The binder covered a patch of beta strands and loops on a pyridoxamine 5'-phosphate oxidase family protein from an unclassified Streptomyces. Leucines, valines and alanines made much of this surface hydrophobic, while threonines, histidines and arginines offered polar partners. The binder, a helical miniprotein of 85 residues, met it mainly with its second, third and fourth helices.

Target sequence: MNANLDLLSRQQALHLLAGMTTGRVVYTAHALPAVLPVRCSLAEDGSLLLDAHAPADLLRAAESGVIAFETGEIDQLDGKGWSVTVLGHARVITRMEGLMPARGPAAPSDVEPAGRTVIRLHPELVTGRSIGVSPRSG

Starting binder: PDEETRRKLEEEKRELRELGVDPEETIAFFYELFGLGDPKEMAKANGMSEEEYLRIVAKLLVDQLRFFIEELREYLEEEEEERRR

The predicted pose of the binder on its target:
Amino acid sequence: MNANLDLLSRQQALHLLAGMTTGRVVYTAHALPAVLPVRCSLAEDGSLLLDAHAPADLLRAAESGVIAFETGEIDQLDGKGWSVTVLGHARVITRMEGLMPARGPAAPSDVEPAGRTVIRLHPELVTGRSIGVSPRSG
Amino acid sequence: PDEETRRKLEEEKRELRELGVDPEETIAFFYELFGLGDPKEMAKANGMSEEEYLRIVAKLLVDQLRFFIEELREYLEEEEEERRR
Repeated sequence: MNANLDLLSRQQALHLLAGMTTGRVVYTAHALPAVLPVRCSLAEDGSLLLDAHAPADLLRAAESGVIAFETGEIDQLDGKGWSVTVLGHARVITRMEGLMPARGPAAPSDVEPAGRTVIRLHPELVTGRSIGVSPRSG
Repeated sequence: PDEETRRKLEEEKRELRELGVDPEETIAFFYELFGLGDPKEMAKANGMSEEEYLRIVAKLLVDQLRFFIEELREYLEEEEEERRR
């Protein structure tokens, strides 16, 4: 209920996010809320890239609706930490991983690029919050 | 929000009412689900004006409501088919 007491700036939140490789996507499936753990990375252009093993319902939400991504760290002993949520429009893209295979070709005659589907989320709104701490630290 | 976004929002609200769903409760639900807080504080945290923040929220809500309505229609059609069995 104290919704805005512990808000971080966008820059602080993005800095914390940049250090994370996992989080959760929040979306709707069949008109109900759904949550899926995903891998993530923050790209140089500022967009958020999410892992391609998403189920069809998440891909549909990413293409047609709005999704949120949340990550954070909460200390289990004292409950202190932070959470960052990125909200925005997304799109599904195909990445051409495997175009530059390790030394030695993987196939003798024809190498098709290994593609995988990722979700590119544009961080239109970024909400960072401190959790369980007093803002008077100084 | 711009005029186009406002018209789309009213269209989505009308469709929700046609489906028997309260549009204001639905919007409030997505506000909570997505953590959309006080416009003044959220705009400041995101480095934008309150007007820009509200414009972004309106566009996000229009698109999310459209998607939600499609999901809800599919759910309701499935329920009707099950009742007719």

All structures and changes in binding described here were computed, not measured. Each trial mutated the working design, the best binder up to that point, and was compared with it. Mutations were carried forward only where stated.

## Trial 1: position 67

Phenylalanine 67, on the binder's fourth helix, was mutated to leucine. Its ring had rested against target Arg60, Ala61, Ser64 and Gly65. Predicted affinity was about the same, and phenylalanine stayed. Leucine reached only Arg60 and Ala61, but binder Glu70 gained a salt bridge to that arginine, perhaps offsetting the smaller footprint.

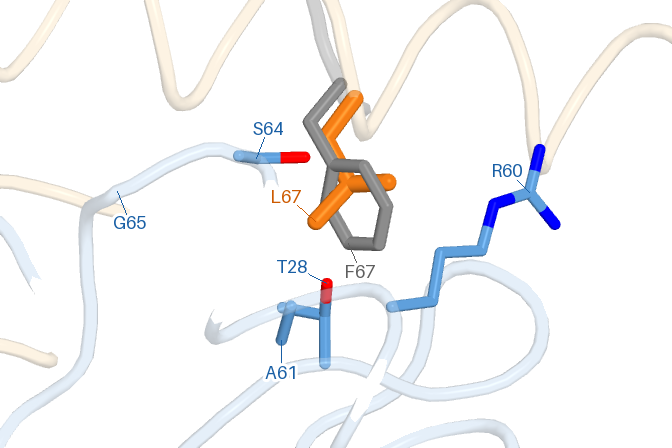
Phenylalanine 67 (old side chain, gray) to leucine (new, orange), with target Arg60, Ala61, Ser64 and Gly65 (blue). In every panel, a dashed line is a polar contact in that particular model; the text counts only contacts that most of the models share.

## Trial 2: position 71

Glutamate 71 to valine changed a fourth-helix residue that lay along target Thr28 through Ala31, hydrogen bonding to Thr28 and the backbone of His30 and Ala31. The modelled interface deteriorated. Valine merely grazed target Arg60, and was probably too short and nonpolar to replace those interactions.

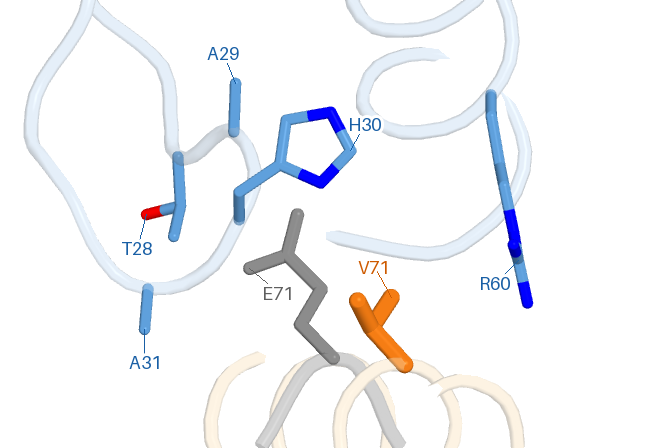
Glutamate 71 to valine, with target Thr28 through Ala31 and Arg60.

## Trial 3: positions 53 and 68

Tyrosine 53 to phenylalanine was paired with phenylalanine 68 to alanine. These fourth-helix rings had touched target Leu125 and Ala31, respectively. The variant was a poorer predicted binder. Binder Phe53 still met Leu125, Ala68 had no stable partner, and binder Gly35 gained a backbone hydrogen bond to target Arg129. Losing the ring at 68 may have hurt, but this trial could not separate the mutations.

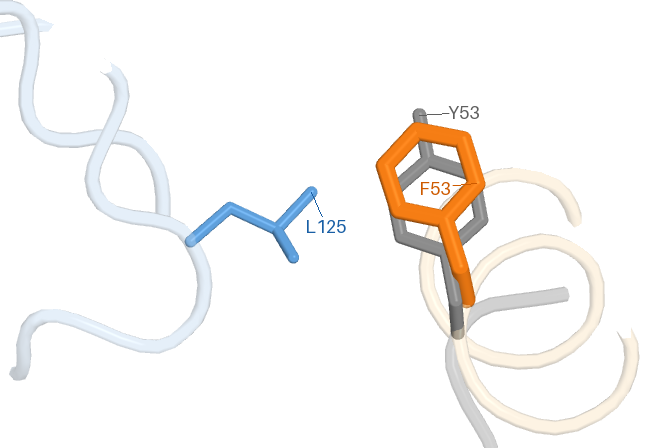
Tyrosine 53 to phenylalanine, beside target Leu125.

## Trial 4: position 53

Tyrosine 53 to phenylalanine, now alone, removed just the hydroxyl from the ring beside target Leu125. Predicted affinity fell. The ring kept its partner, but other contacts shifted: binder Met48 reached Leu125 and binder Phe67 reached target Thr28, while binder Phe30, Leu60 and Asp63 lost packing against target Thr28, Leu125 and His89, respectively. The hydroxyl may have helped seat the binder, although it had no hydrogen bond to the target.

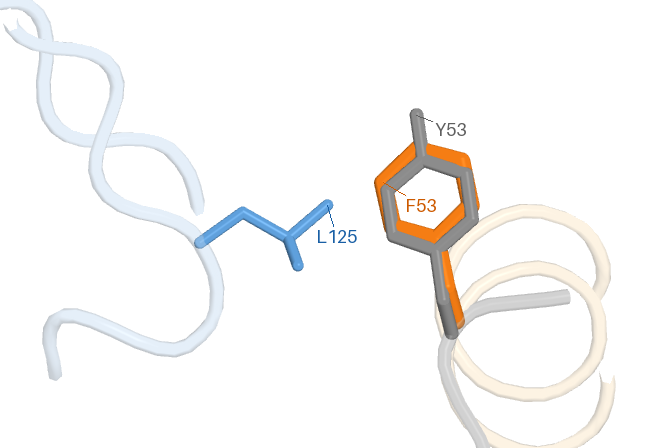
Tyrosine 53 to phenylalanine, with target Leu125.

## Trial 5: positions 33 and 41

Leucine 33 to glutamate, in the second helix, came with glutamate 41 to glutamine, in the third. The leucine had covered target Val26 and Pro33, and the glutamate had brushed target Asn4 and Leu7. The pair was expected to reduce affinity. Binder Glu33 kept only Val26, and binder Gln41 settled against Asn4. Placing a charge on a hydrophobic patch was a plausible cost.

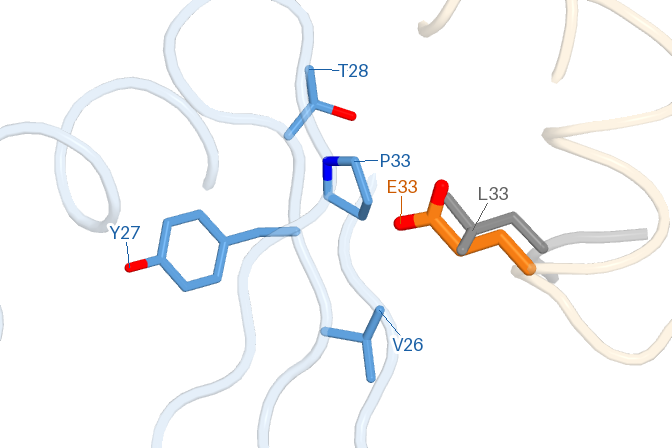
Leucine 33 to glutamate, with target Val26 and Pro33.

## Trial 6: position 79

Glutamate 79 to methionine altered a site late in the fourth helix with no lasting target contact. Predicted affinity probably fell. Methionine found no partner either, so the contacts offered no explanation.

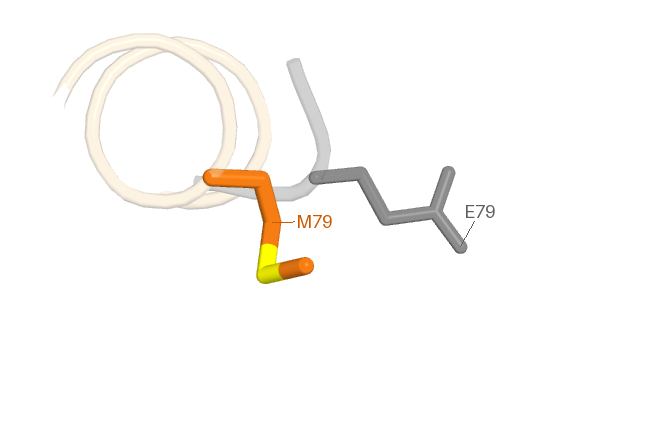
Glutamate 79 to methionine, with no target residue near enough to draw.

## Trial 7: position 67

Phenylalanine 67 to isoleucine replaced the ring spanning target Arg60, Ala61, Ser64 and Gly65. The modelled interface deteriorated. Isoleucine touched only Ser64 and Gly65. Binder Asp63 also lost its packing against target His89, and binder Gln64 its hydrogen bond to the target Val66 backbone. Since leucine had been tolerated, shape was the likely problem: isoleucine branches closer to the backbone.

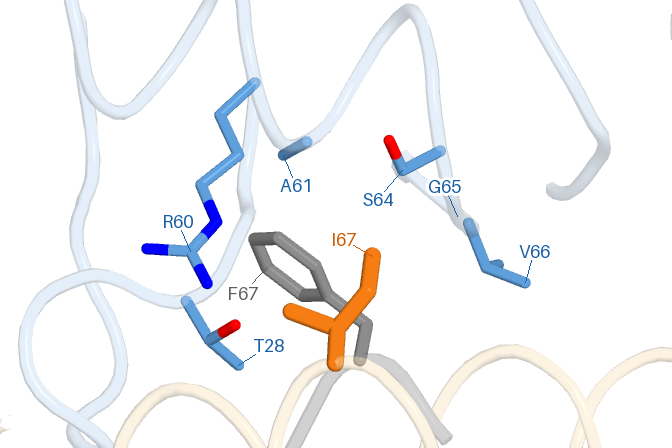
Phenylalanine 67 to isoleucine, with target Arg60, Ala61, Ser64 and Gly65.

## Trial 8: positions 42 and 46

The third helix received methionine 42 to tryptophan and asparagine 46 to methionine. Binder Met42 had touched target Thr127, while binder Asn46 had touched target Leu125 and hydrogen bonded to target Arg10 and the Val126 backbone. Predicted affinity held roughly steady, and neither mutation was kept. Tryptophan spread across target Leu7, Thr127 and Arg129, whereas the new methionine retained Leu125 but neither hydrogen bond. A gain and a loss may have cancelled.

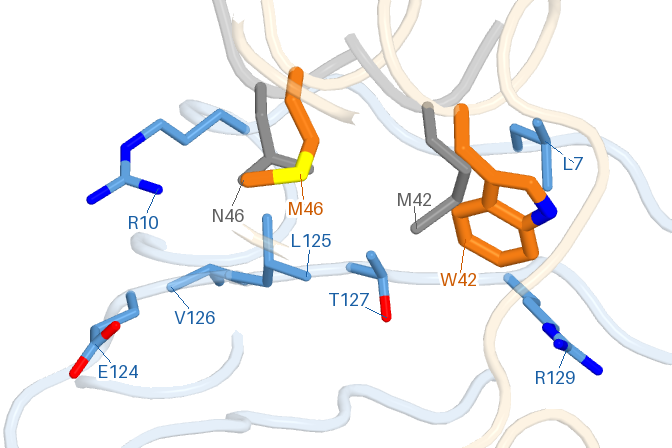
Methionine 42 to tryptophan and asparagine 46 to methionine, with target Leu7, Arg10, Leu125, Thr127 and Arg129.

## Trial 9: position 34

Phenylalanine 34 to methionine changed a second-helix residue seated on target Val66, Ala68 and Leu87. The result was a poorer predicted binder. Methionine held only Leu87, and binder Phe30 left target Thr28. A flexible chain apparently covered this hydrophobic patch less well than a broad ring.

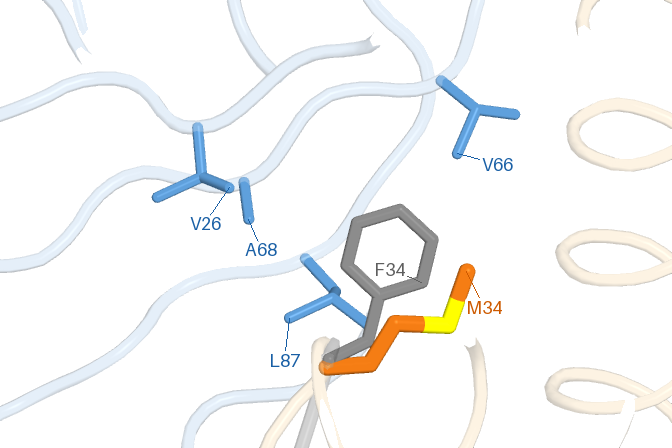
Phenylalanine 34 to methionine, with target Val66, Ala68 and Leu87.

## Trial 10: position 71

Glutamate 71 to lysine reversed the charge of the residue hydrogen bonded to target Thr28, His30 and Ala31. Predicted affinity fell sharply. Lysine lost those bonds and sat near target Arg60, while binder Phe30 parted from Thr28. Repulsion between positive charges probably explained why this cost more than valine had.

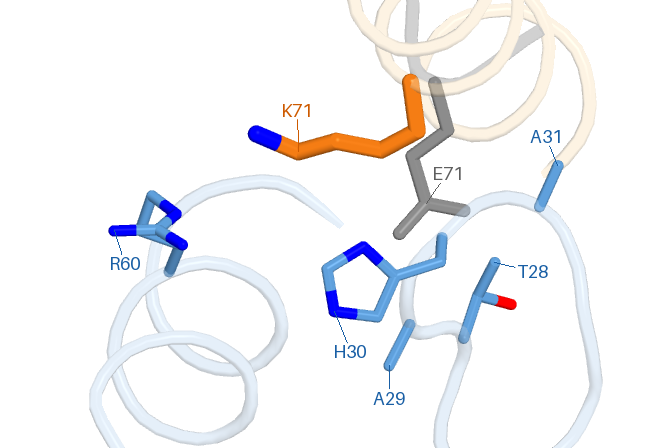
Glutamate 71 to lysine, with target Thr28 through Ala31 and Arg60.

## Trial 11: positions 48 and 63

Methionine 48 to tyrosine accompanied aspartate 63 to serine. The methionine, in a loop, had skimmed target Glu124 and Leu125, and the aspartate had leaned on and hydrogen bonded to target His89. The modelled interface deteriorated. Serine kept both interactions, while tyrosine met Leu125 and hydrogen bonded to target Arg10 and the Glu124 backbone. Binder Leu36 lost target Leu87, so the cost may have arisen away from the mutated sites.

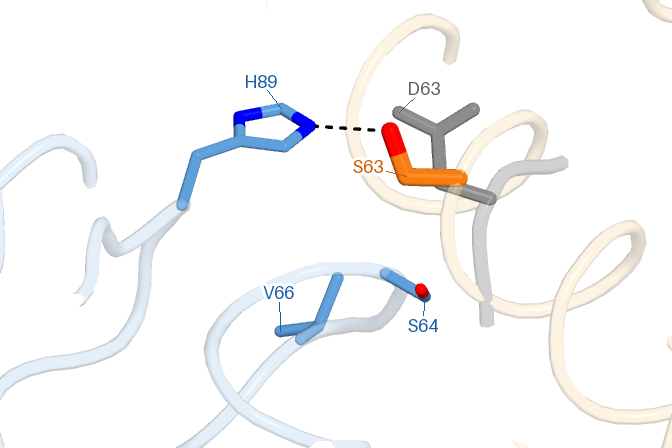
Aspartate 63 to serine, with target Ser64, Val66 and His89.

## Trial 12: position 46

Asparagine 46 to glutamine lengthened the side chain that touched target Leu125 and hydrogen bonded to target Arg10 and the Val126 backbone. Predicted affinity rose, and the mutation entered the working design. Glutamine preserved all these interactions, and binder Met42 now reached target Leu7. The extra methylene may have let the helix settle more comfortably while the amide kept its partners.

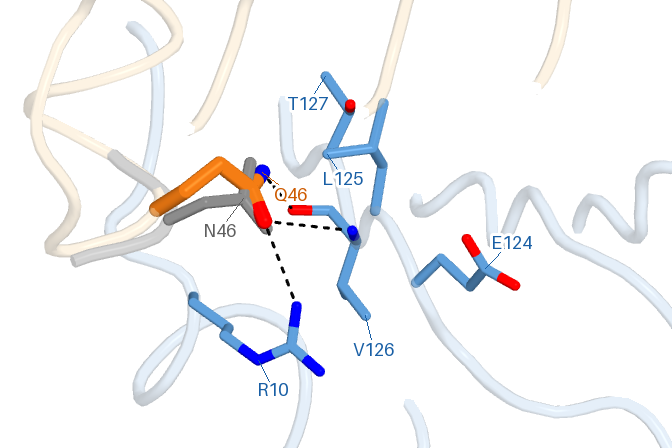
Asparagine 46 to glutamine, with target Arg10, Leu125 and Val126.

## Trial 13: position 71

Glutamate 71 to glutamine neutralized the side chain lying along target Thr28 through Ala31. This gave a better predicted binder, which became the working design. Glutamine gave up target His30, kept the hydrogen bonds to Thr28 and the Ala31 backbone, and added one to the Thr28 backbone. An amide can donate hydrogen bonds as well as accept them, which probably suited this stretch better than a carboxylate.

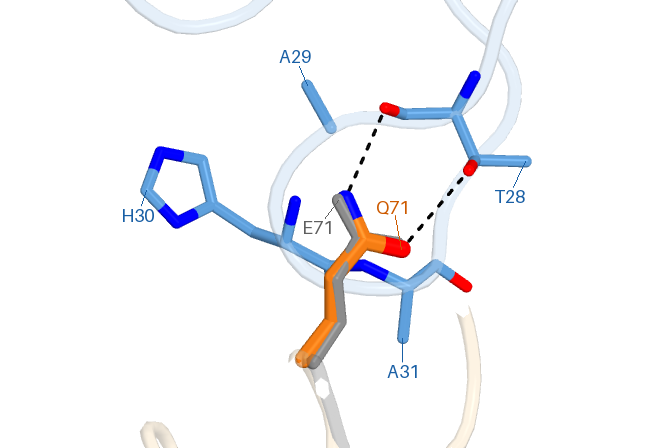
Glutamate 71 to glutamine, with target Thr28 through Ala31.

## Trial 14: position 71

Glutamine 71 to lysine replaced the amide that engaged target Thr28, Ala29 and Ala31. The modelled interface deteriorated badly. Lysine again lay near target Arg60, which lost a salt bridge with binder Glu74, and binder Phe67 touched Thr28 in place of Phe30. Lost hydrogen bonds and charge repulsion were again the likely causes.

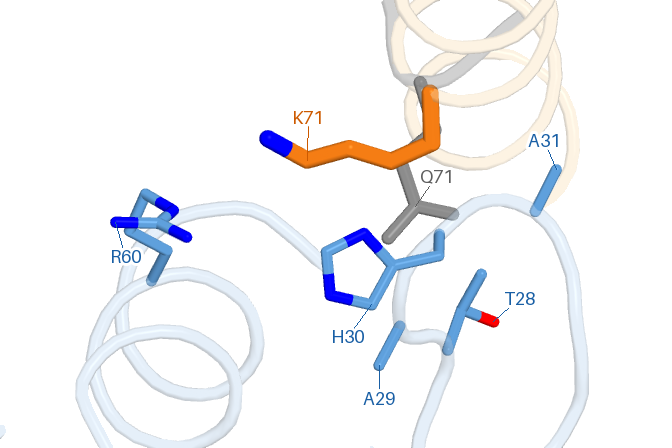
Glutamine 71 to lysine, with target Thr28 through Ala31 and Arg60.

## Trial 15: positions 33 and 68

Leucine 33 to isoleucine was combined with phenylalanine 68 to isoleucine. The leucine had contacted target Val26 and Pro33, and the ring target Ala31. Together they were expected to reduce affinity. Binder Ile33 had no stable contact, and Ile68 only brushed target Thr28 and Ala31. Binder Phe30 and Phe34 lost target Thr28 and Val66, respectively, and binder Gln71 lost its bond to the Thr28 backbone. Isoleucine's shape may have fitted poorly at either site or both.

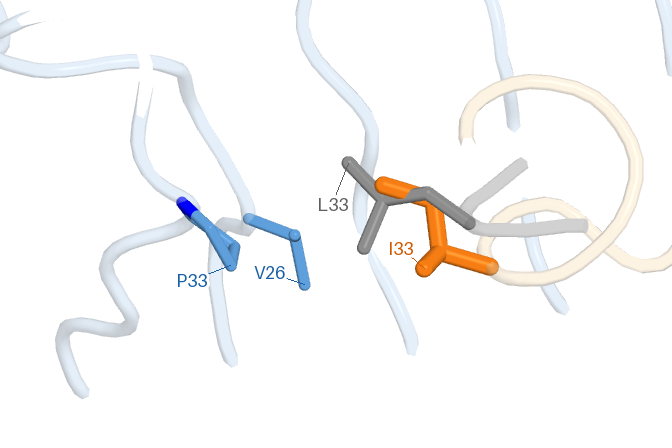
Leucine 33 to isoleucine, with target Val26 and Pro33.

## Trial 16: position 60

Leucine 60 to isoleucine reshaped a fourth-helix residue nestled among target Val66, Leu87, Gly88, His89 and Leu125. Predicted affinity was essentially unchanged, and leucine remained. Isoleucine retained Val66, Leu87 and Leu125, although binder Gln64 no longer packed against Val66. Covering those hydrophobic side chains seemed to be enough.

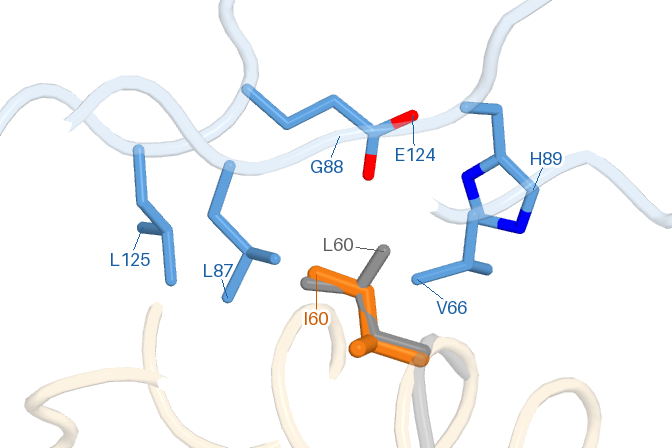
Leucine 60 to isoleucine, with target Val66, Leu87, His89 and Leu125.

## Trial 17: positions 63 and 67

Aspartate 63 to asparagine came with phenylalanine 67 to tyrosine. The aspartate had engaged target His89, and the ring target Arg60, Ala61, Ser64 and Gly65. The variant was a poorer predicted binder. Asparagine kept only the hydrogen bond to His89, while tyrosine kept the ring's contacts and bonded to the Ala61 backbone. Losses elsewhere may have outweighed that gain: binder Leu60 left target Leu125, and target Thr28 lost packing from binder Phe30 and a hydrogen bond from binder Gln71.

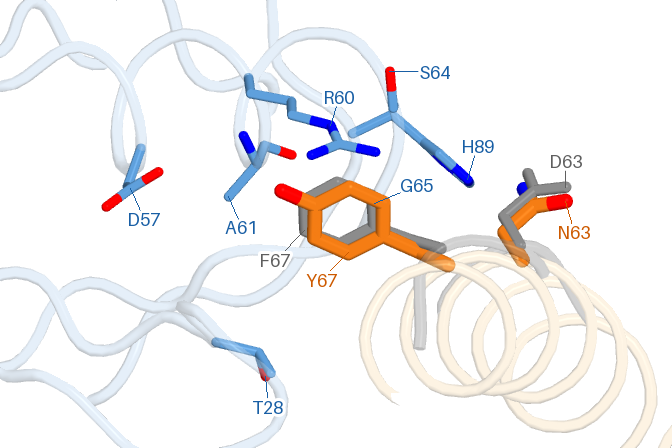
Aspartate 63 to asparagine and phenylalanine 67 to tyrosine, with target Arg60, Ala61, Ser64 and His89.

## Trial 18: positions 54 and 75

Leucine 54 to glutamate and tyrosine 75 to valine changed fourth-helix residues that had no persistent target contact. The modelled interface improved, and both joined the working design. Valine now rested against target His30, while the glutamate found no partner and binder Gln71 lost its bond to the target Ala31 backbone. The His30 contact may have helped, but neither mutation was tested alone.

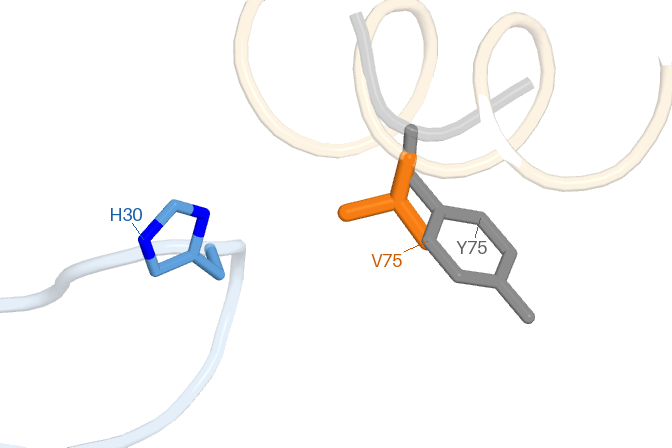
Tyrosine 75 to valine, beside target His30.

## Trial 19: positions 67 and 71

Phenylalanine 67 to lysine was paired with glutamine 71 to arginine. The ring had covered target Arg60, Ala61, Ser64 and Gly65, and the glutamine had engaged target Thr28, Ala29 and Ala31. Predicted affinity fell steeply. Lysine hydrogen bonded to the target Glu63 backbone, and arginine to target His30, though it lay close to Arg60. Binder Phe29, Phe30 and Leu33 lost target Pro33, Thr28 and Val26, respectively. Repulsion and lost packing probably outweighed the new bonds.

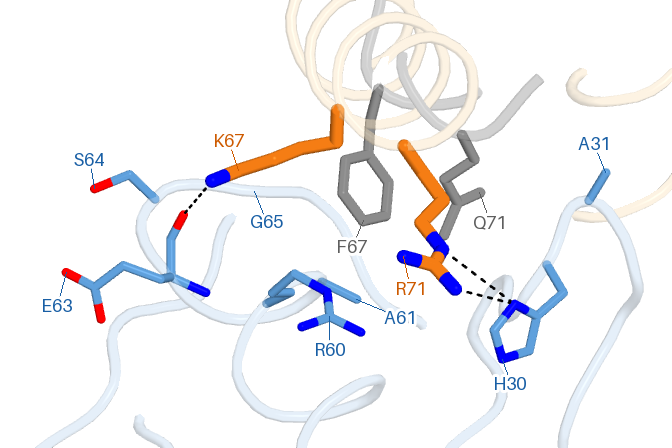
Phenylalanine 67 to lysine and glutamine 71 to arginine, with target His30, Arg60 and Glu63.

## The resulting design

The best design came from trial 18 and carried asparagine 46 to glutamine, leucine 54 to glutamate, glutamate 71 to glutamine and tyrosine 75 to valine. It was a far better predicted binder than the start, with a confidently modelled interface.

Final binder: PDEETRRKLEEEKRELRELGVDPEETIAFFYELFGLGDPKEMAKAQGMSEEEYERIVAKLLVDQLRFFIEQLREVLEEEEEERRR

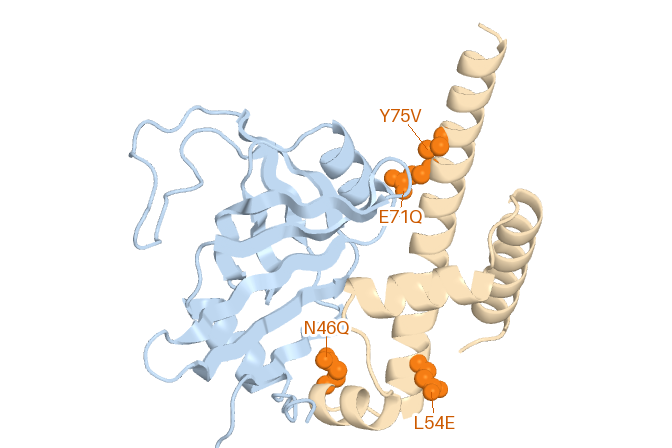
The final complex, with the target pale blue, the binder pale orange and side chains that differ from the start as orange spheres.

The predictions favored broad hydrophobic coverage of the target. Binder Phe34 and Leu60 covered the area around target Val66 and Leu87, with a ring preferred at 34 and either leucine or isoleucine accepted at 60. Tyrosine was preferred to phenylalanine at binder position 53, and phenylalanine or leucine to isoleucine at 67. Binder Leu33 and Phe68 seemed worth keeping, though each was changed only alongside another mutation.

Among polar residues, the predictions favored glutamine at binder position 46, bridging target Arg10 and Val126, and at 71, bonding to target Thr28. Binder Val75, beside target His30, was favored together with binder Glu54. The models argued against trading established packing for extra hydrogen bonds, and most strongly against a positive charge at binder position 71, near target Arg60.